The target was an integrase from Hyphomicrobiales, possibly a single domain of it.

Target sequence: MSGSPTMLASAEAYLAERRSLGFKLDRSGSLTLAFARFTDAMGHTGPLTVAVVLRWAREEAQHPDPFTWAGRINVLRPFARFLADRDPVTAFPEGSPFGRSHCE

Starting minibinder sequence: SFKKNEKKLKRLVKEVRKIGIELINFLEKNPKNLSSPSKKKRLRKFLKRLLKINKKMEKIVKKKKLRKKFARYYMALTDMIDFLEEIINS

The two are predicted to dock like this:
């Protein structure tokens, strides 16, 4: 039974595209994959939301460090943009993750 | 002096940490409807507080040694500001 791609499949596609454009895989790539695995494991389907990102940051630390938290959120911005560009539903949900590139 | 500026930066970092925790708590209680006028008003208050601190830190971190020592915190403050601006203007 097939449906929407998993978050991990999307993250892998995103990172493959970045690699083909000459970007190096690094800590941001590892964090993106960790986020995707977390999201799939919690059973999230549908668009990427701020709520899912915040839950990921919370689940890894009982008392999150806001400086680390801010960095984690910012690492996901280009991945969120990649998803929004390929999935119009992701662009429509309330509080589309990390803004939009087309209306400003 | 270097020591006086370093002490001031440590104090500003503590202020950012406090605001950051408050922001995390606010976002976790309000994961939806962030585009509502009342939620955006609250987010603008966080942004205003962080921008004031950013101005103070920017003046002090012009010195290379202090900038390098506090880079992690200054970059994270910038990330918080960027995130807030993006949510508010979305």
């Amino acid at each position: 039974m097939s449906g929407s791609p998993t978050m991990l499949a999307s993250a892998e596609a995103y990172l493959a595209e970045r690699r083909s454009l000459g970007f190096k895989l690094d800590r941001s790539g590892s964090l993106t994959l960790a986020f995707a695995r977390f999201t799939d494991a919690m059973g999230h389907t549908g668009p990427l939301t701020v709520a899912v990102v915040l839950r990921w940051a919370r689940e890894e630390a009982q008392h999150p460090d806001p400086f680390t938290w801010a960095g984690r959120i910012n690492v996901l911005r280009p991945f969120a943009r990649f998803l929004a560009d390929r999935d119009p539903v992701t662009a429509f949900p309330e509080g589309s993750p990390f803004g939009r590139s087309h209306c400003e | 002096s270097f020591k006086k500026n370093e002490k001031k930066l440590k104090r500003l970092v503590k202020e950012v940490r406090k605001i950051g925790i408050e922001l995390i708590n606010f976002l976790e209680k309000n994961p939806k409807n962030l585009s509502s006028p009342s939620k955006k008003k609250r987010l603008r208050k966080f942004l205003k507080r962080l921008l004031k601190i950013n101005k103070k830190m920017e003046k002090i971190v012009k010195k290379k040694k202090l900038r390098k020592k506090f880079a992690r915190y200054y970059m994270a403050l910038t990330d918080m500001i960027d995130f807030l601006e993006e949510i508010i203007n979305s």

Nothing was measured experimentally; all structures and binding effects are computational predictions.

## Candidate 1: L23F and I24V

Scored against the target, the L23F/I24V variant lost predicted affinity relative to the starting design, the initial reference. In binder helix 1, F23 still lay against target W69, but V24 lost isoleucine's contacts with target P64 and P66. The shorter side chain may explain the loss, though neither substitution was tested alone.

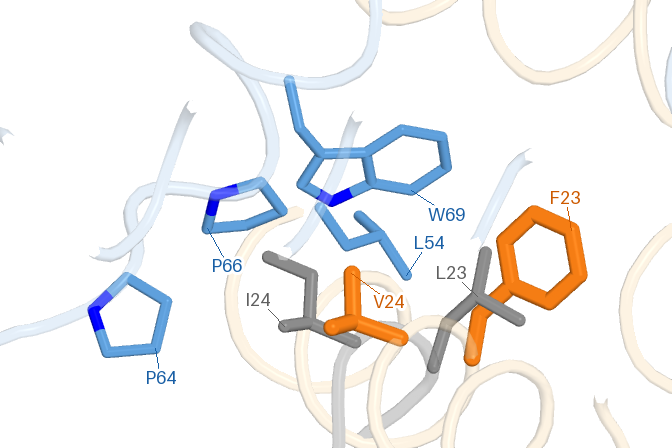
L23F and I24V near target P64, P66 and W69, with old side chains gray, new ones orange and target residues blue. Each close-up shows one of several predicted models, with close polar atoms joined by dashes; the text counts only contacts that most of the models share.

## Candidate 2: E28Q and A76M

Compared with the reference, E28Q with A76M produced far looser predicted binding. No reliable pose emerged. Glutamine lacks the charge behind E28's salt bridge to target R58, and methionine may have been too bulky where A76, in helix 3, met target F67.

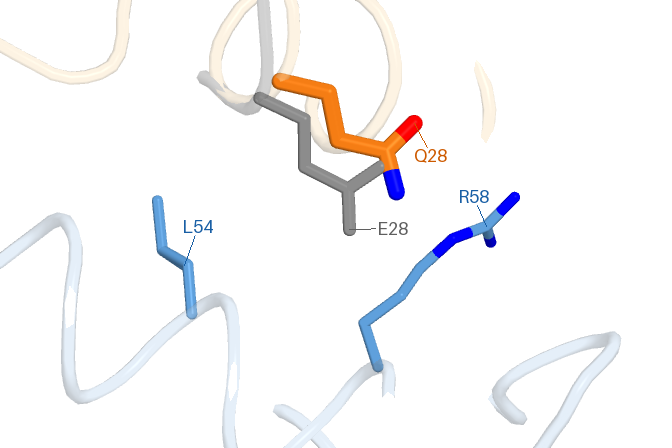
E28Q overlaid on the reference pose, near target L54 and R58.

## Candidate 3: V16M

Benchmarked against the reference, V16M ranked about equally for predicted binding and was not kept. Either helix 1 side chain rested on target F67, suggesting room for a longer hydrophobic residue. Elsewhere, binder M80 gained contact with F67, while binder R72 lost its hydrogen bond to target T68.

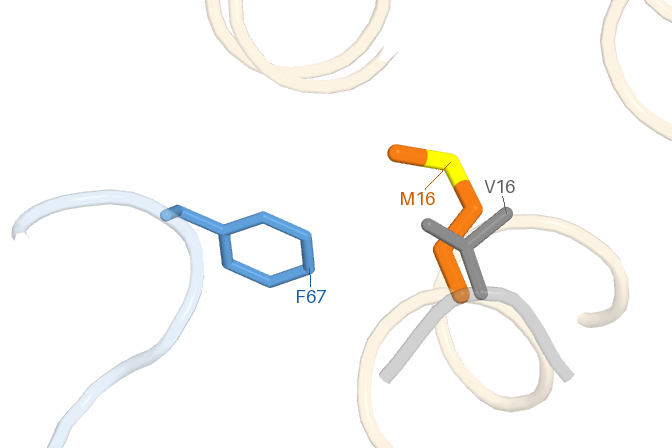
V16M beside target F67.

## Candidate 4: N89D

Where N89D was made, predicted affinity was essentially preserved, and the reference stood. N89, at the end of helix 3, had no stable target contact, and aspartate only grazed target R100, probably too fleetingly for the opposite charges to matter.

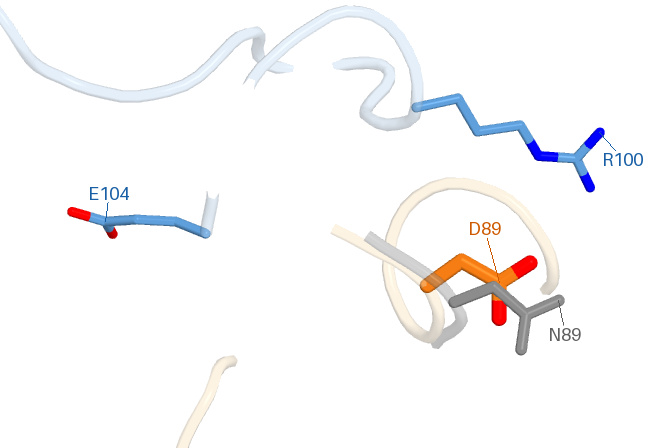
N89D near target R100 and E104.

## Candidate 5: L34N

The L34N variant showed little change in predicted affinity and was set aside. This loop leucine had only brushed target V50 and E94, and asparagine still brushed V50. There was apparently little hydrophobic packing to lose.

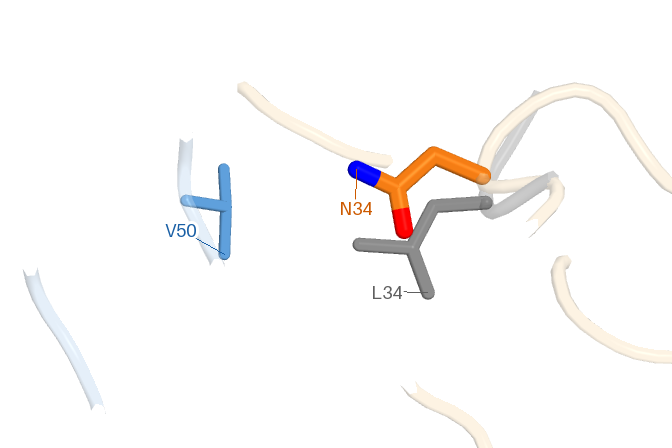
L34N beside target V50.

## Candidate 6: G20E and E86L

Together, G20E and E86L produced far looser modelled binding than the reference. The complex could not be placed with confidence. Leucine cannot form E86's salt bridges to target R77 and R81, and glutamate may have crowded target P66, which G20 had skimmed. Either could have been responsible.

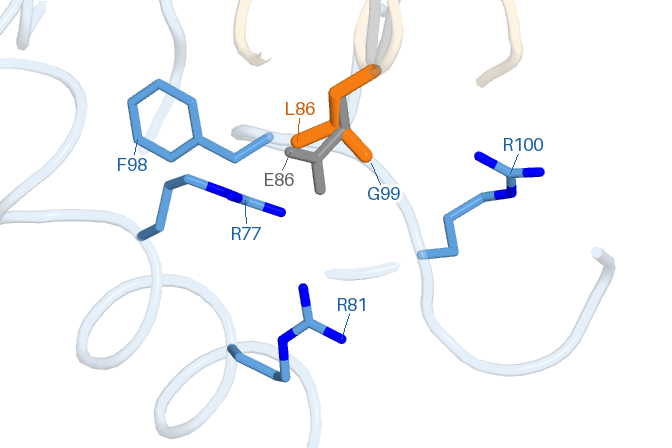
E86L overlaid on the reference pose, near target R77, R81 and F98.

## Candidate 7: V13S and D79Y

The V13S/D79Y variant ranked far below the reference for predicted binding. In helix 1, serine nearly abandoned valine's contact with target F67. In helix 3, Y79 lost aspartate's hydrogen bond to target N74 but added contact with target G71. Poorer coverage of the F67 ring was a plausible cause, though this pair alone could not establish it.

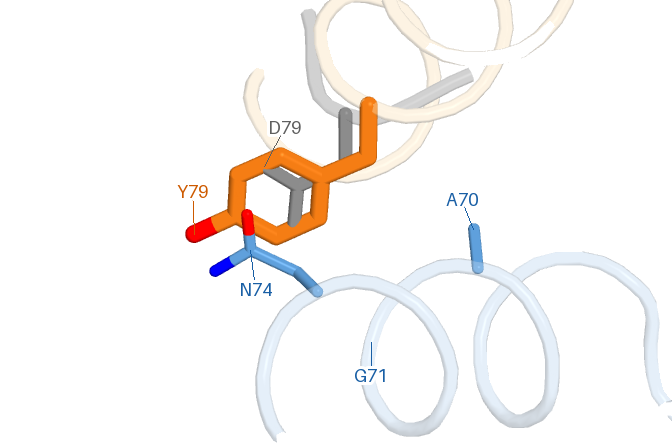
D79Y beside target A70, G71 and N74.

## Candidate 8: I21M and A76E

With I21M and A76E, predicted affinity fell sharply. There was no trustworthy pose to inspect. In the reference, I21 met target P66 and A76 met target F67. Burying a charge against an aromatic face is usually costly, so A76E was a suspect, but its effect was not isolated.

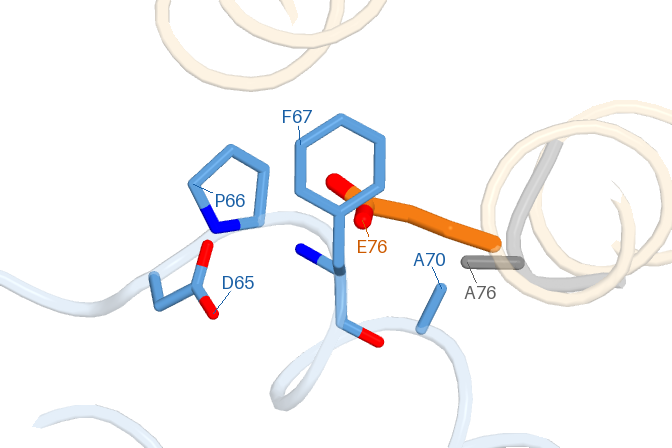
A76E overlaid on the reference pose, near target P66, F67 and A70.

## Candidate 9: R72Q

Scored against the target, R72Q left predicted affinity about unchanged and was not adopted. Glutamine gave up the helix 3 arginine's salt bridge to target D65 and hydrogen bond to target T68. Those bonds apparently added little, perhaps because water satisfies the same groups nearly as well.

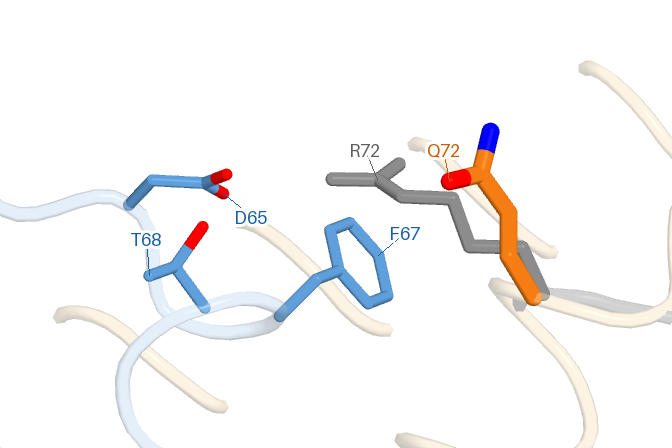
R72Q near target D65, F67 and T68.

## Candidate 10: S90R

S90R produced predicted binding roughly equivalent to that of the reference, which stayed in place. The binder's terminal serine had lightly touched target G99 and R100; arginine instead skimmed target E94, G95 and S96. Neither appeared to grip the surface.

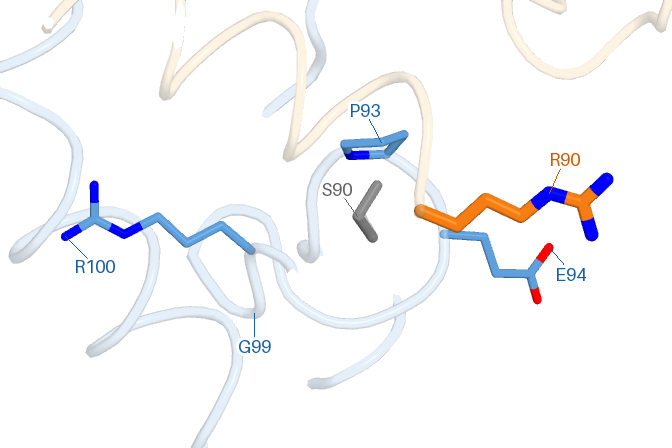
S90R near target E94, G99 and R100.

## Candidate 11: E28P and E86M

Benchmarked against the reference, E28P with E86M ranked lower for predicted binding. The pose shifted, and the glutamates' salt bridges to target R58, R77 and R81 disappeared. P28 made a backbone hydrogen bond to R58 and M86 leaned on target P93, but these evidently did not compensate. Proline may also have strained helix 1.

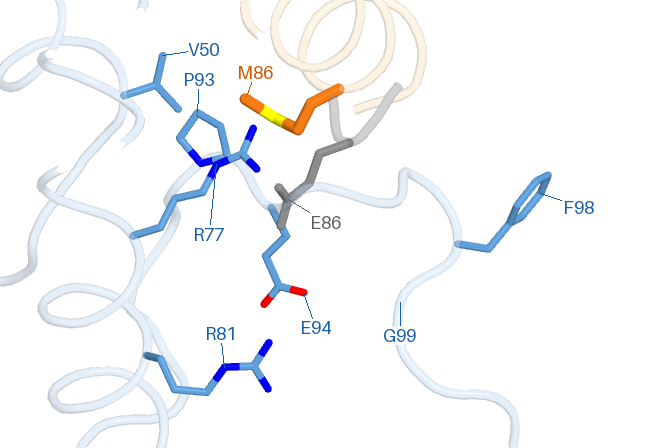
E86M near target R77, R81 and P93.

## Candidate 12: M80V

Where M80V was made, predicted affinity declined. Methionine had reached from helix 3 to target P66 and A70, whereas valine met target W69 and A70. Binder I21, I24 and R72 also lost interactions with target P64, D65 or P66, suggesting that the long side chain helped seat that whole stretch.

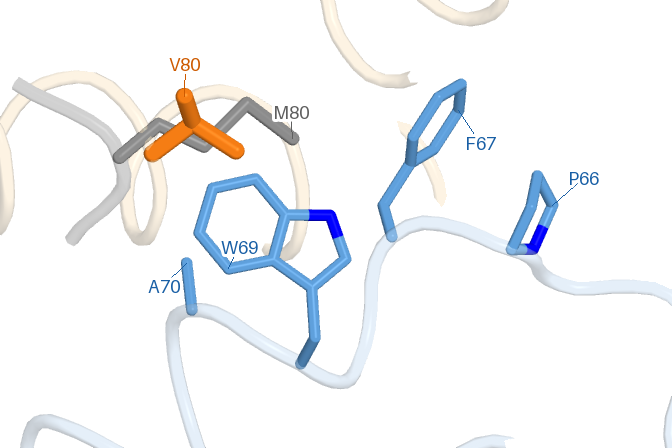
M80V among target P66, F67, W69 and A70.

## Candidate 13: R17L and R72I

The R17L/R72I variant showed a large loss in predicted affinity. No dependable pose was found. R17 had lain along target P66 and F67, while R72 had bonded to target D65 and T68. Since R72Q had been tolerated, R17L was the likelier cause, although a branched isoleucine at 72 could carry its own penalty.

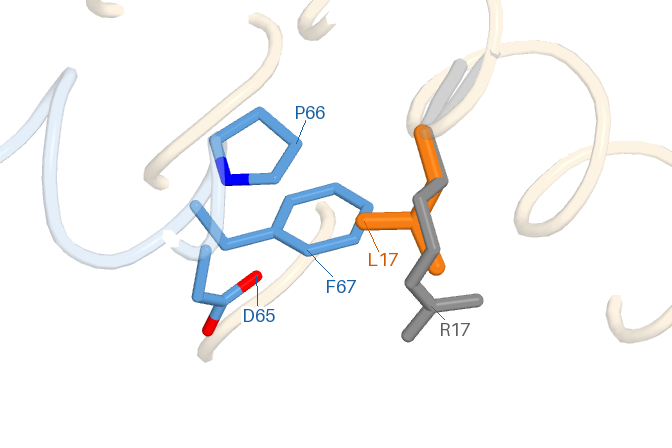
R17L overlaid on the reference pose, near target D65, P66 and F67.

## Candidate 14: E28L and D79Y

Compared with the reference, E28L with D79Y produced about equivalent predicted binding, and the pair was not kept. L28 traded the salt bridge to target R58 for contact with target L54, Y79 again reached target G71, and binder L27 left target W69. A neutral result like this can conceal opposing effects.

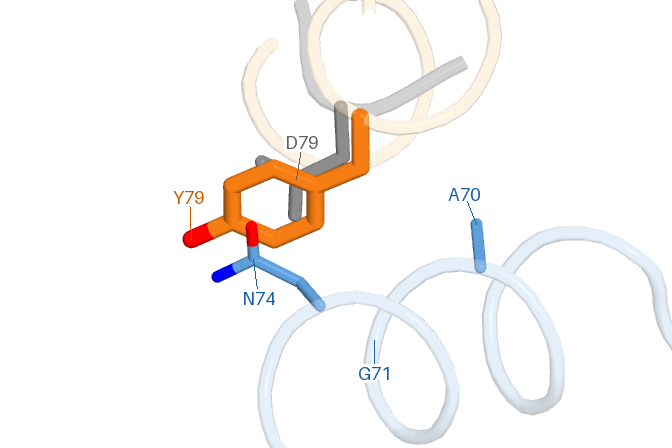
D79Y near target A70, G71 and N74.

## Candidate 15: I24V and E86R

The I24V/E86R variant ranked below the reference for predicted binding. In a shifted pose, V24 again lost target P64 and P66, while R86 placed a positive charge beside target R77, formerly a salt-bridge partner. Both lost packing and repulsion may have contributed.

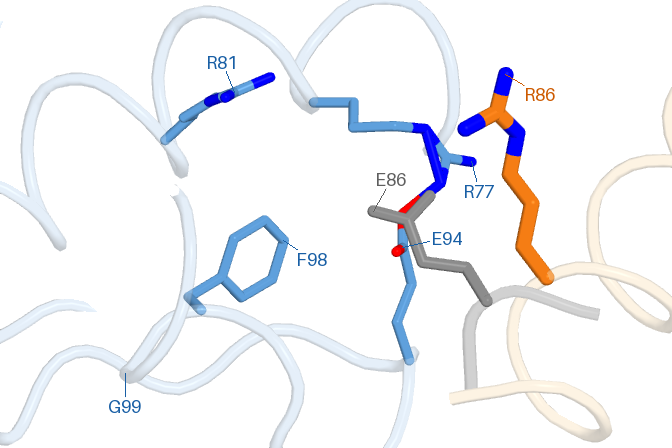
E86R near target R77, R81 and E94.

## Candidate 16: D79Y

With D79Y alone, predicted affinity climbed, and this design became the reference. Aspartate had touched target A70 and hydrogen-bonded to target N74; tyrosine spread across A70, G71 and N74. Covering these small residues with a broad ring apparently outweighed the lost bond. In hindsight, V13S probably drove the loss in candidate 7, and E28L probably cancelled the gain in candidate 14.

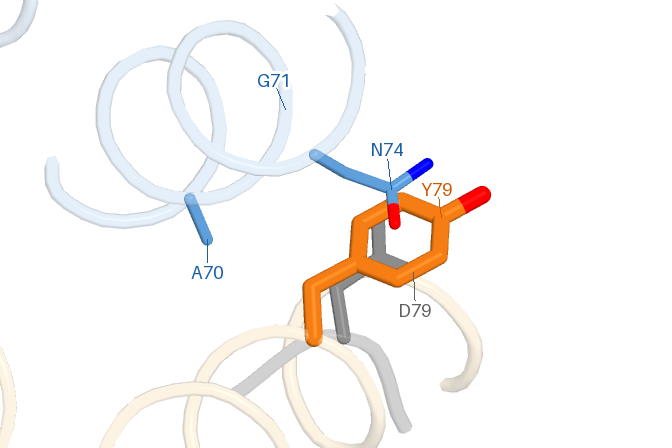
D79Y against target A70, G71 and N74.

## Candidate 17: E28R

Added to the new reference, E28R brought a large loss in predicted affinity. The salt bridge to target R58 vanished, and R28 settled against target Q62 in a shifted pose. Binder L27 lost target L54, and binder R72 lost its bonds to target D65 and T68. Repulsion from R58 plausibly drove the rearrangement.

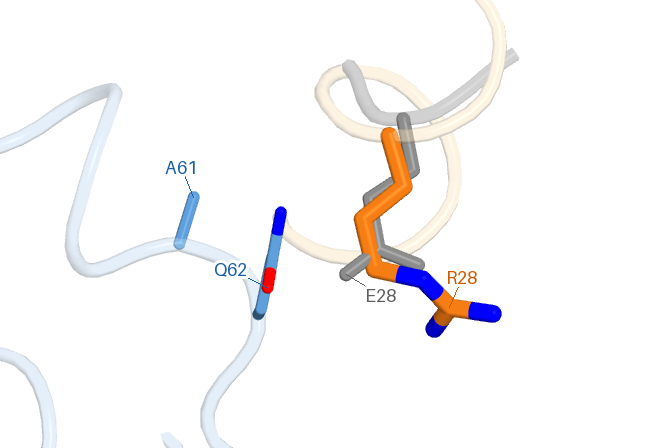
E28R near target A61 and Q62, with the previous binder overlaid on the new pose.

## Candidate 18: L27I and Y79E

L27I with Y79E produced looser predicted binding than the reference. I27 retained leucine's contacts with target L54 and W69. E79 gained contact with target I73 and a salt bridge to target R77, but left target G71. The ring may have been worth more than the new charge pair, though L27I could also have contributed.

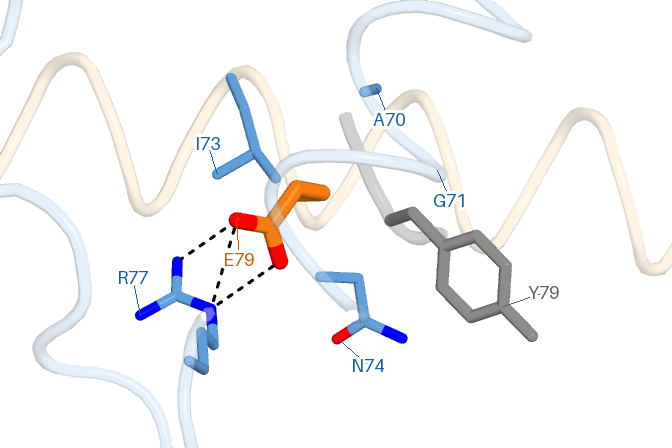
Y79E near target G71, I73, N74 and R77.

## Candidate 19: K32Q and D82M

Benchmarked against the reference, K32Q with D82M ranked higher for predicted binding, and both were kept. Loop position 32 had no stable target contact before or after. In helix 3, D82 had only grazed target R77, whereas methionine nestled against it, as binder E86 now did too. Binder P31 and L34 also settled onto target A51 and V50, respectively. Arginine's long hydrocarbon stem can suit a nonpolar neighbor, but neither substitution was tested separately.

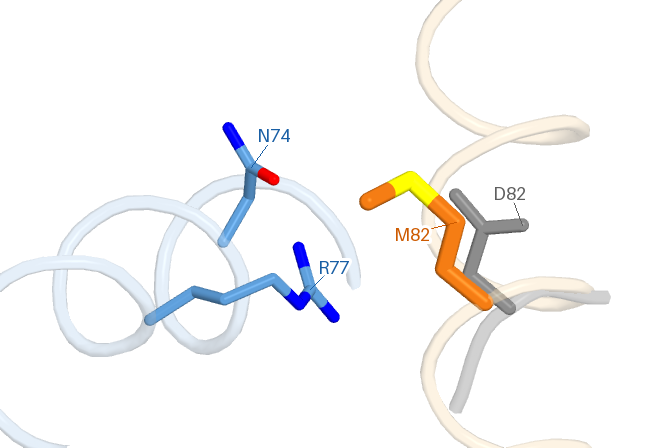
D82M beside target N74 and R77.

## The resulting design

Candidate 19, carrying K32Q, D79Y and D82M, was the best overall and ranked far above the start for predicted binding, with a confidently modelled interface.

Final sequence: SFKKNEKKLKRLVKEVRKIGIELINFLEKNPQNLSSPSKKKRLRKFLKRLLKINKKMEKIVKKKKLRKKFARYYMALTYMIMFLEEIINS

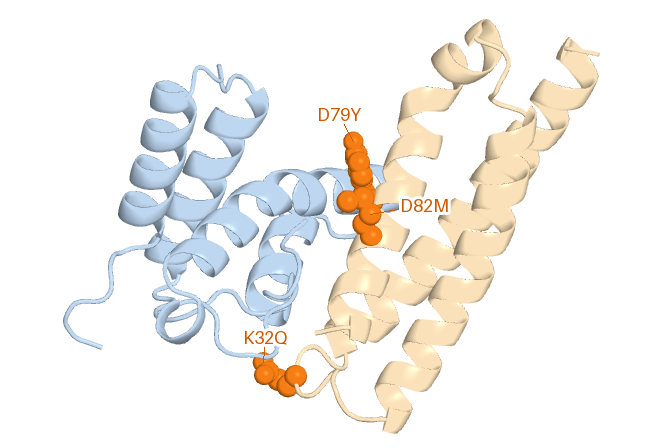
The final complex, with the target pale blue, the binder pale orange and the substituted side chains as orange spheres.

The predictions favored broad hydrophobic coverage of target P66, F67 and W69, supplied by binder V13, V16, R17, I21, L23, I24 and L27 in helix 1 and Y73, A76, M80 and F83 in helix 3. Single substitutions supported a long side chain at 80, tyrosine over aspartate at 79, and glutamate over arginine at 28, facing target R58. Paired substitutions suggested, less firmly, a nonpolar residue at 13, arginine at 17, isoleucine at 24, small residues at 20 and 76, and methionine at 82 with glutamate at 86 around target R77.

The models disfavored designs that shortened central hydrophobic side chains, enlarged the small positions or set positive charge against the target's arginines. Changing only binder position 34, 89 or 90, where contact was marginal, made little predicted difference.